# Side-chain changes in a minibinder designed against a Marinobacterium CheW-like protein

Target, a CheW-like domain-containing protein from Marinobacterium: MVEQAGVPLAGAERGAENTEVGDVRHGFQLGAHRLMLAAGTFAELASKTHICVLPDTPAWFSGFINHRGHTVPVYDLNLLLGQGATDLSRQYWILLIDRQPSTLGIILRQIPVALRDPEAIADDNSAHLPDPLASCQTGFYRVQQQCWGELDHHALIRHLKRSFRESAMPVVHNSNKNNELS

Starting design, a 67-residue minibinder: SEISSFYGYRLKIIFIPAEDGEYFVIIILLDKNGKPVASVVLDINLEDDEDIEFLEFLIKKLLKKVR

Structure prediction before any mutation:
Amino acid sequence: MVEQAGVPLAGAERGAENTEVGDVRHGFQLGAHRLMLAAGTFAELASKTHICVLPDTPAWFSGFINHRGHTVPVYDLNLLLGQGATDLSRQYWILLIDRQPSTLGIILRQIPVALRDPEAIADDNSAHLPDPLASCQTGFYRVQQQCWGELDHHALIRHLKRSFRESAMPVVHNSNKNNELS
Amino acid sequence: SEISSFYGYRLKIIFIPAEDGEYFVIIILLDKNGKPVASVVLDINLEDDEDIEFLEFLIKKLLKKVR
């Protein structure tokens, strides 16, 4: 009970049972970028499962999986950052973030880690997240001399929703060529 | 013209609830073997007539890809 990462908040008081539980965050990497989830964010690794890949979707949308009977969207954020697609024929992990029905999956090329007692720090260039994730960053933290950027996954979801709608809209290339008169 | 009526093809629509009362919608056109051959993904608000009209437009566009 004590020392358990992800201990439910039920029964937790303001520091009443503060016996080494501490602040534990889920950390993950996208290339050289080190990210962590906000405090209290539920996350788990998916069991090995098949990603249902869909045609005509943005490349950064890997598809969906069935997780405990629910359809979960899965994203390759490395593609979103312009760093090339993850090769799904090789080792990868899916980090599931948040609880159903709002769960999303993030494809990772490195196993995620537990970050213990991260220290909030001032803005630090080494922990800046690149666009478009910069707009989803809510903090800067240090853990054992490495800097991590805090990601708000709700802001990420809003960005992805906007990006889907933009990708579904017709592209207009000829501003003056709508059925050109002769 | 297309030979693609709906014969041998199926349309599958998945609605995933979102936190703000909207739905993340996945629309999939499947061939006779169950393989996805076209799809559309977007968020919609089921109470917004413009979103419903846009959804209908995208479904029609998707169905035009059937051979």

The site on the target has a nonpolar centre formed by F61, F64, P73 and F164. A loop carrying L54, P55, D56 and T57 borders it, as does a helical stretch that includes H154, I157, K161 and R165. The binder meets this surface with strands 2, 3 and 4 and its helix.

All structures and outcomes described here are predicted by a model, and none is measured by experiment. Each variant is made from, and compared with, the best design so far, called the working design.

## 1. I16H

Binder I16, on strand 2, rests against target T71. With histidine in its place, computed binding goes down, and the starting sequence remains the working design. The variant cannot be placed reliably on the target, so its contacts are unknown. A polar ring may be a poor substitute for an aliphatic side chain against the threonine.

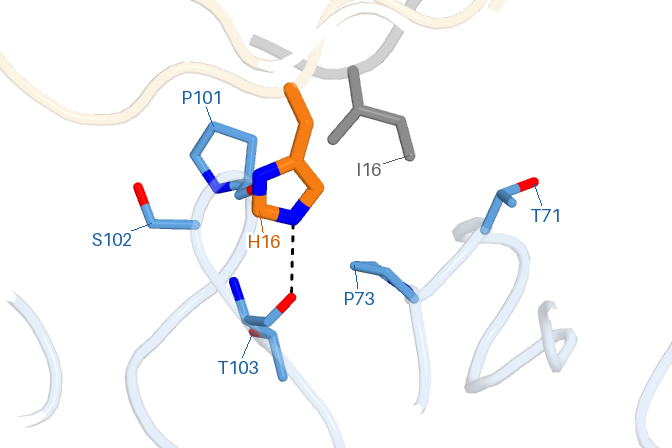
I16H near target T71, P73 and P101, with the old side chain in gray, the new one in orange and target residues in blue. These views use one predicted model apiece and draw its polar contacts as dashes; the discussion ignores those that don't recur across predictions.

## 2. D43F

On binder strand 4, D43 lies against target K161 and forms a backbone hydrogen bond to target R165. Mutation to phenylalanine brings a large predicted gain, and this variant becomes the working design.

F43 nestles against target I157, K161 and F164. Elsewhere, binder E19 now presses on target H154, and binder V41 reaches target T57. The likely explanation is that this part of the helix offers considerable nonpolar surface, including the hydrocarbon stem of the lysine. A phenyl ring can cover it without the cost of stripping water from a carboxylate.

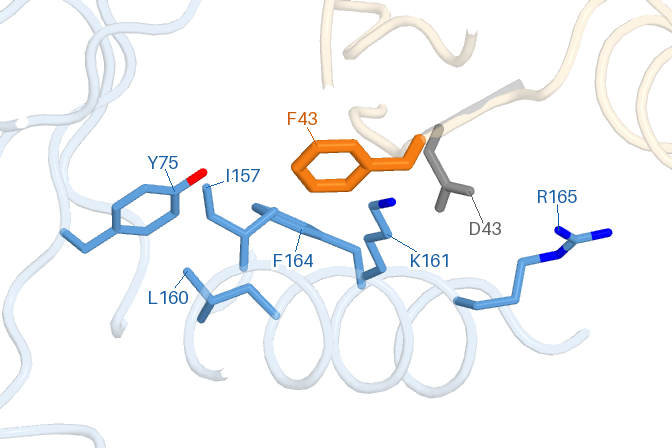
D43F beside target I157, K161, F164 and R165.

## 3. E22K and F43L

Binder E22, on strand 3, forms a salt bridge with target K161, while binder F43 covers target I157, K161 and F164. Changing them to lysine and leucine, respectively, makes the modelled interaction much weaker, and neither mutation is kept. No dependable binding arrangement emerges. The new lysine probably repels target K161, and leucine may cover less of the helix, but this variant cannot separate the effects.

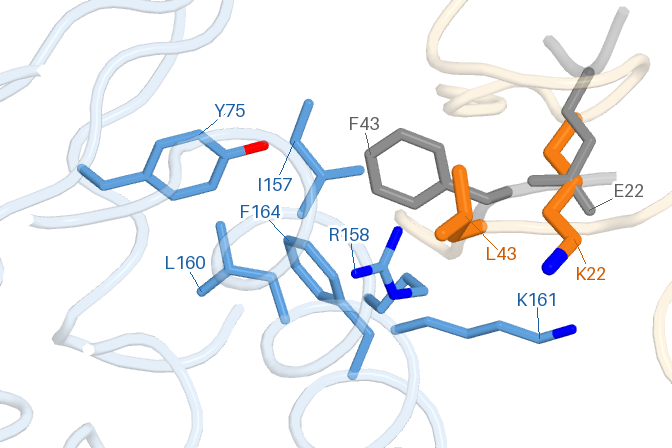
E22K and F43L with target I157, R158, K161 and F164.

## 4. L42K

Binder L42, on strand 4, only grazes target F164 and R165. Lysine here is predicted to be harmful, so leucine stays.

K42 makes no lasting contact with the target. Binder D51 loses its salt bridge to target R165, and binder F54 also parts from that arginine. New contacts of binder I14 with target T71 and binder I16 with target P73 apparently do not compensate. An added positive charge may disturb the way R165 meets the binder's helix.

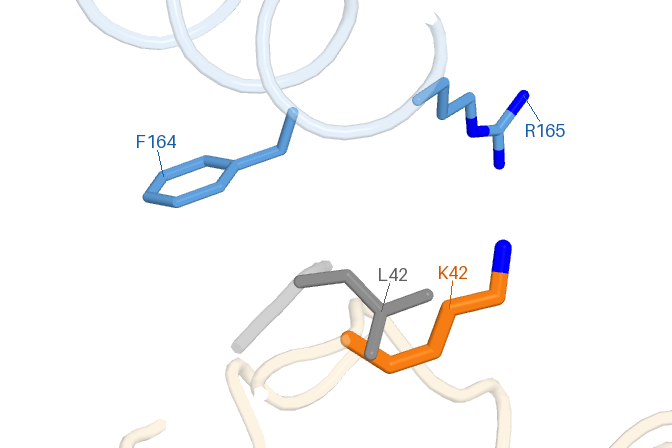
L42K next to target F164 and R165.

## 5. E22R

This variant replaces binder E22, the salt-bridge partner of target K161, with arginine. Predicted affinity is far lower, and the glutamate is retained. The complex has no well-defined geometry, plausibly because attraction to the lysine has become repulsion. A positive charge at this position could therefore also account for variant 3, leaving the effect of F43L unresolved.

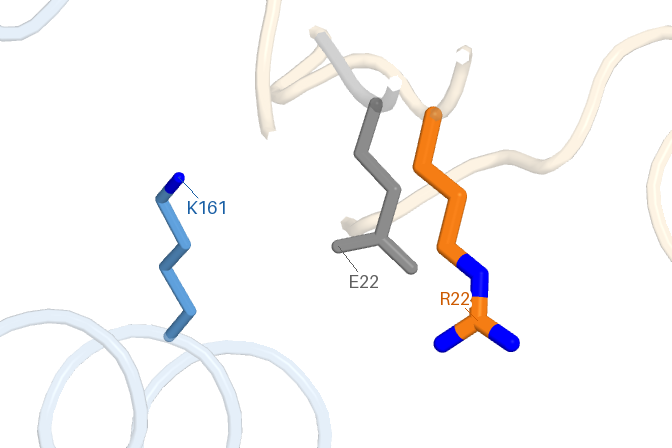
E22R and target K161.

## 6. S39W

Binder S39, on strand 4, touches target L54 and hydrogen-bonds to the backbone of target P55. Tryptophan produces a large predicted loss and is not carried forward. The position of the binder becomes uncertain. The mutation removes the hydroxyl, and the bulky indole probably has too little room where the strand runs close to the target loop.

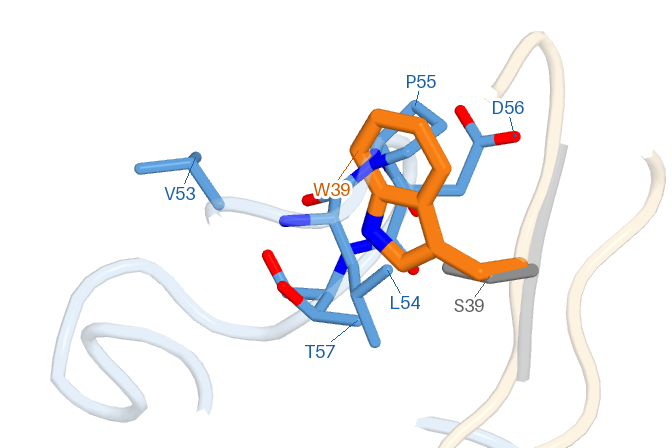
S39W laid onto the earlier design's pose, beside target L54, P55, D56 and T57.

## 7. I16R and V41K

Binder I16 contacts target T71, and binder V41, on strand 4, sits against target T57, F61 and F164. When they become arginine and lysine, computed binding drops sharply. Both mutations are discarded, and no trustworthy set of new contacts is available. Burying a lysine charge against aromatic rings in the nonpolar centre is likely to be costly, although the loss of I16 may contribute too, as variant 1 suggests.

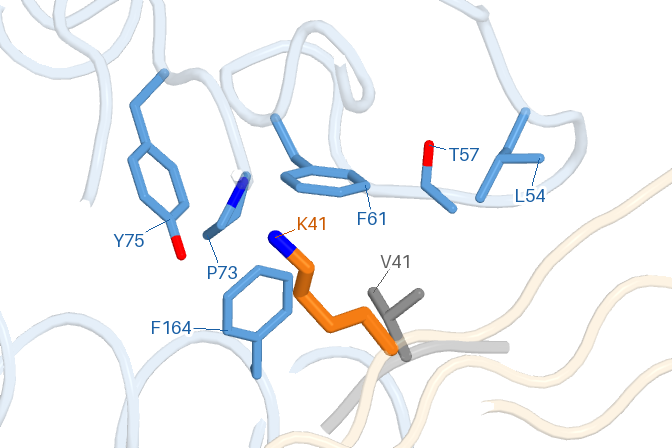
V41K superimposed on the earlier design's pose, among target T57, F61, P73 and F164.

## 8. P17S

P17, on binder strand 2, leans on target P101. With serine there, the modelled interaction gets weaker, and the working design keeps its proline.

S17 still touches target P101, and binder E19 is no longer close to the like-charged target D98, so the contacts do not explain the loss. Proline may help by restricting the local backbone.

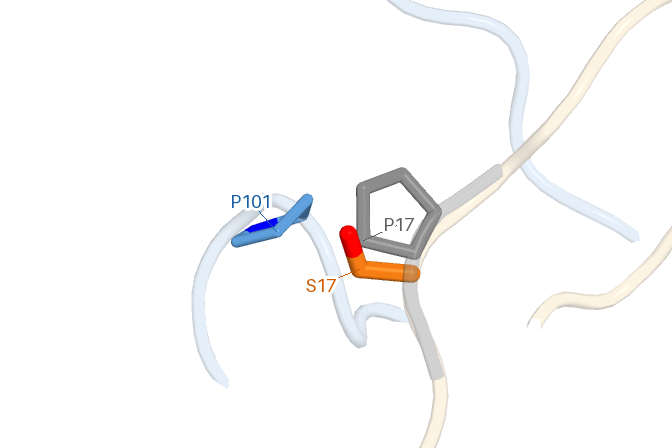
P17S alongside target P101.

## 9. E19Q and V41Y

Binder E19, on strand 2, touches and hydrogen-bonds to target H154 while lying near the negative charge of target D98. It becomes glutamine, and binder V41, which meets target T57, F61 and F164, becomes tyrosine. The pair is predicted to be very harmful and is set aside.

The model finds no convincing placement for this variant. Tyrosine may be too large for the space that valine fills, but a contribution from E19Q cannot be excluded.

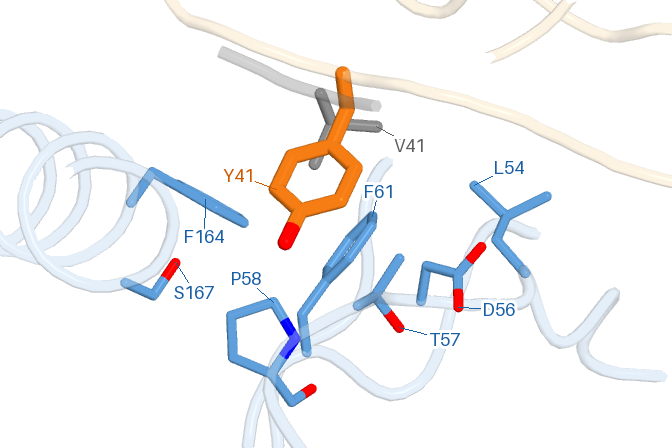
V41Y surrounded by target L54, T57, F61 and F164.

## 10. A18S and A38S

Two binder alanines become serines: A18 on strand 2, which brushes target S102, and A38 on strand 4, which lightly touches target P55 and D56. Computed binding goes up, and both mutations join D43F in the working design.

S38 forms a hydrogen bond to target D56, whereas S18 has only glancing contact with target S102 and I157. Binder S39 also gains a backbone-to-backbone hydrogen bond with target P55, and binder E19 settles against target I157. A small hydroxyl that secures strand 4 to the loop is the most plausible source of the gain, though neither serine is tested alone.

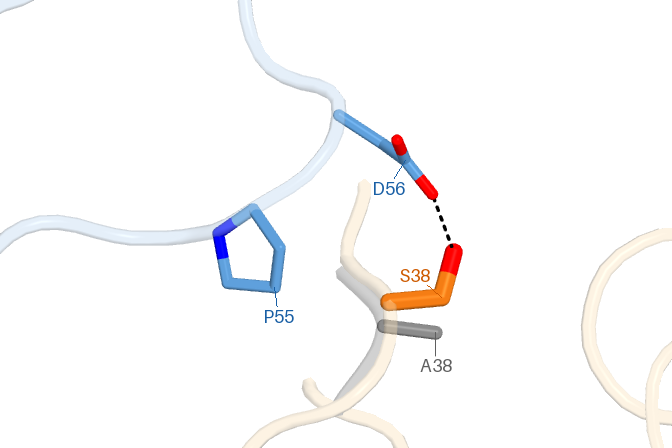
A38S with target P55 and D56.

## 11. F24K

From strand 3, binder F24 reaches into the centre of the site, contacting target F61, P73 and F164. Substituting lysine leaves predicted affinity much lower, so phenylalanine remains. The variant has no reliably modelled binding mode. It presumably gives up aromatic packing while bringing a charge into surroundings that cannot stabilize it.

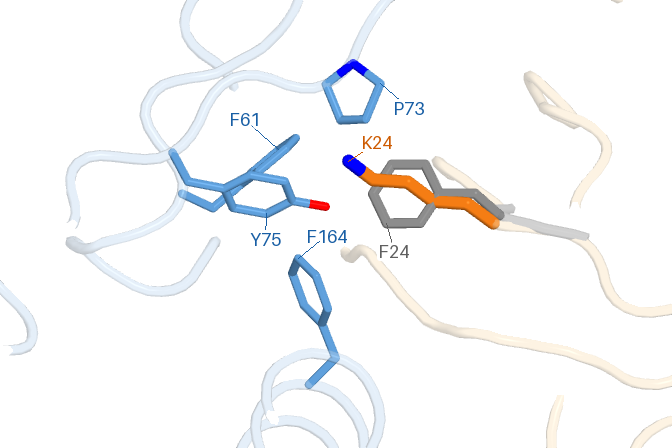
F24K placed on the earlier design's pose, facing target F61, P73, Y75 and F164.

## 12. V37I

Binder V37, on strand 4, makes marginal contact with target P55 and D56. Isoleucine leaves computed binding essentially unchanged and is not adopted. I37 skims the same residues, suggesting that its extra carbon finds little additional surface to cover.

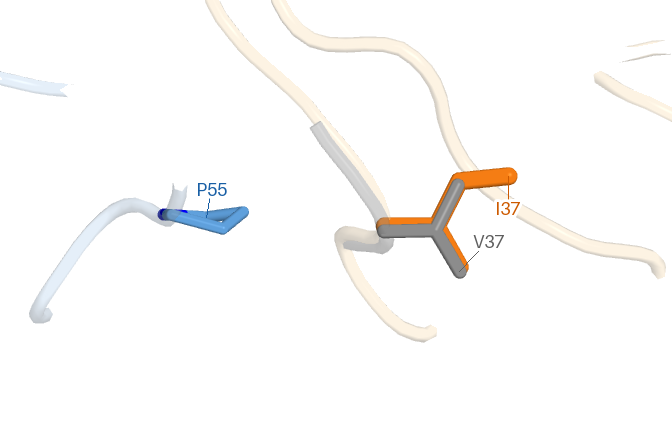
V37I close to target P55.

## 13. F57S

F57, on the binder's helix, touches target P170 in the starting design but has no persistent target contact in the working design. Serine is predicted to be harmless, though without a benefit it is not taken up. S57 does not engage the target either, consistent with the ring contributing little to this interface.

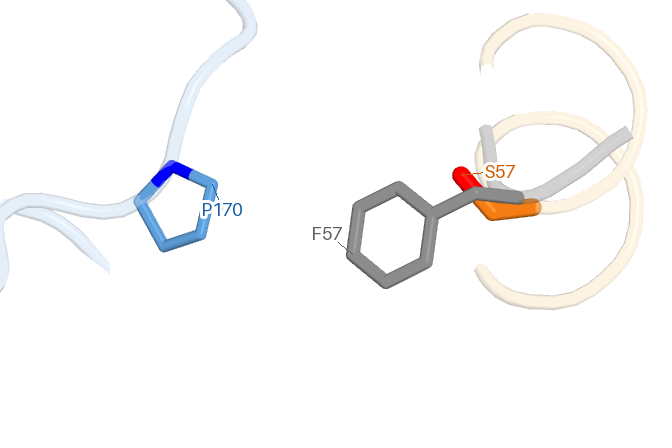
F57S in the vicinity of target P170.

## 14. L30E and K64E

Binder L30, on strand 3, and binder K64, on the helix, both lack a stable partner on the target. With glutamate at each position, the modelled interaction is about as strong as before, and the working design stays as it is. Neither glutamate picks up a regular contact, so the added negative charge probably lies too far from the target to matter.

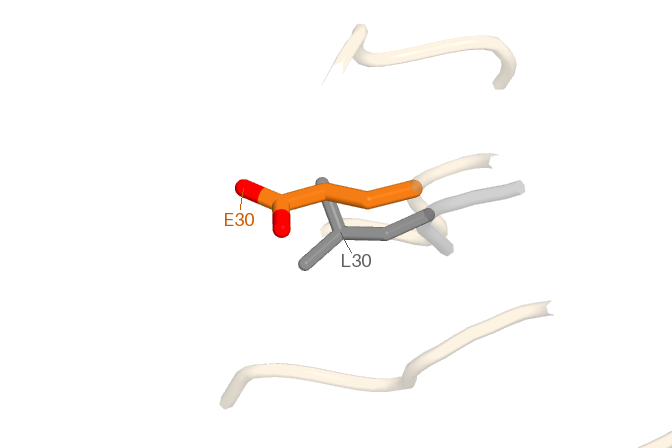
L30E, with no target residue near enough to be drawn.

## 15. E19K and D51P

Binder E19 hydrogen-bonds to target H154, rests on target H154 and I157, and lies near target D98. On the binder's helix, D51 forms a salt bridge with target R165. Introducing lysine and proline, respectively, gives a predicted loss, and both are dropped.

K19 keeps the hydrogen bond but not the packing, and P51 has no sustained target contact. Binder F43 loses a backbone hydrogen bond to target R165, and binder L58 leaves target A168. In exchange, binder L42 meets target F164, and binder K61 hydrogen-bonds to the backbone of target A168. The missing salt bridge and proline's tendency to distort helices may outweigh any relief of repulsion near target D98, but the share of each mutation is unknown.

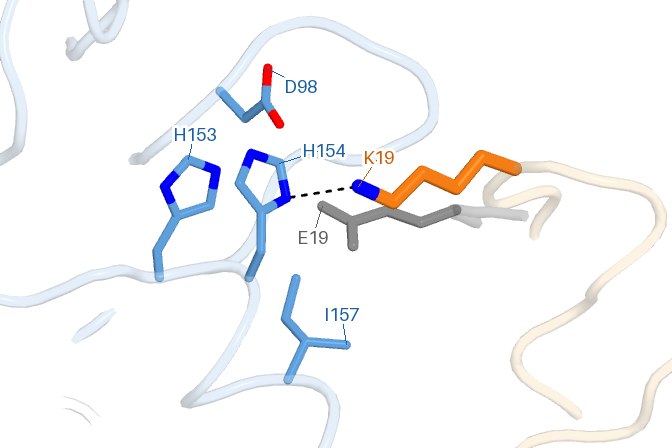
E19K among target D98, H153, H154 and I157.

## 16. F54Y

On the binder's helix, F54 lies across target R165, A168 and M169. Predicted affinity is about the same with tyrosine, and the mutation is not retained. Of those contacts, Y54 keeps only R165. Binder L58 also loses target A168, while binder I14 gains target T71. These shifts may offset one another, or this edge of the site may simply be tolerant.

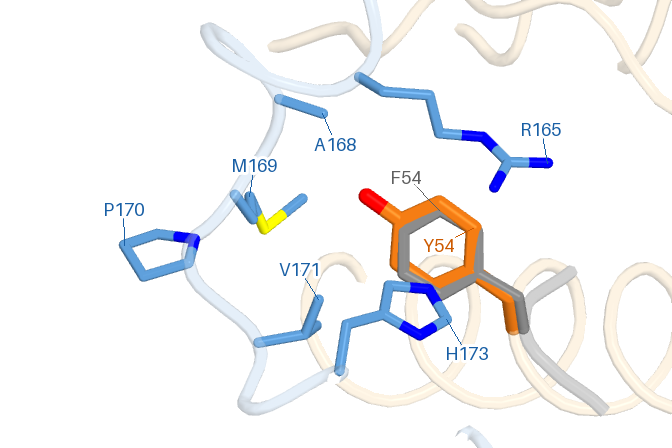
F54Y beside target R165, A168, M169 and P170.

## The final design and what the target favors

The best design overall is variant 10: SEISSFYGYRLKIIFIPSEDGEYFVIIILLDKNGKPVSSVVLFINLEDDEDIEFLEFLIKKLLKKVR

It carries A18S, A38S and D43F. Its computed binding is far stronger than that of the starting design, and its interface is predicted with confidence.

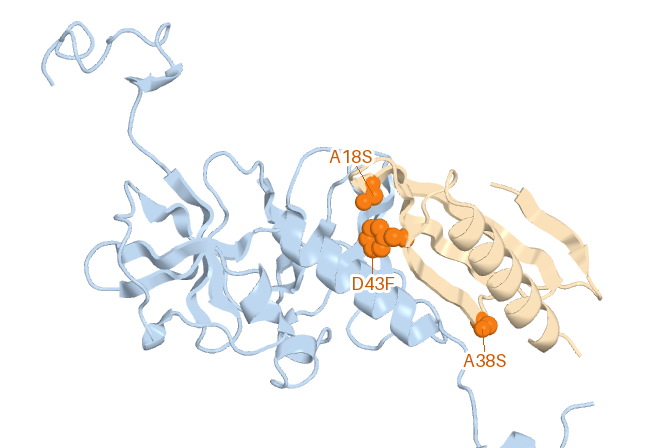
The whole final complex, with the target in pale blue, the binder in pale orange and the side chains introduced by A18S, A38S and D43F as orange spheres.

The predictions favor a nonpolar core in which binder F24 and V41 cover the patch around target F61 and F164. Phenylalanine at binder position 43 extends that core over target I157 and K161 and provides the clearest predicted gain. Along strand 2, isoleucine at 16 and proline at 17 are preferred against target T71 and P101.

Around this core, the models favor matched polar groups. Binder position 22 calls for an acidic side chain opposite target K161, and binder D51 is probably worth keeping opposite target R165. Small hydrogen-bonding residues at binder positions 38 and 39 suit the target loop at P55 and D56, although S38 is only assessed together with S18.

The changes to avoid, by these predictions, are positive charge at binder positions 22, 24 and 42, a bulky side chain at 39, and probably either charge or bulk at 41. Binder positions 30, 37, 54, 57 and 64 accept the mutations tried with little change in computed binding.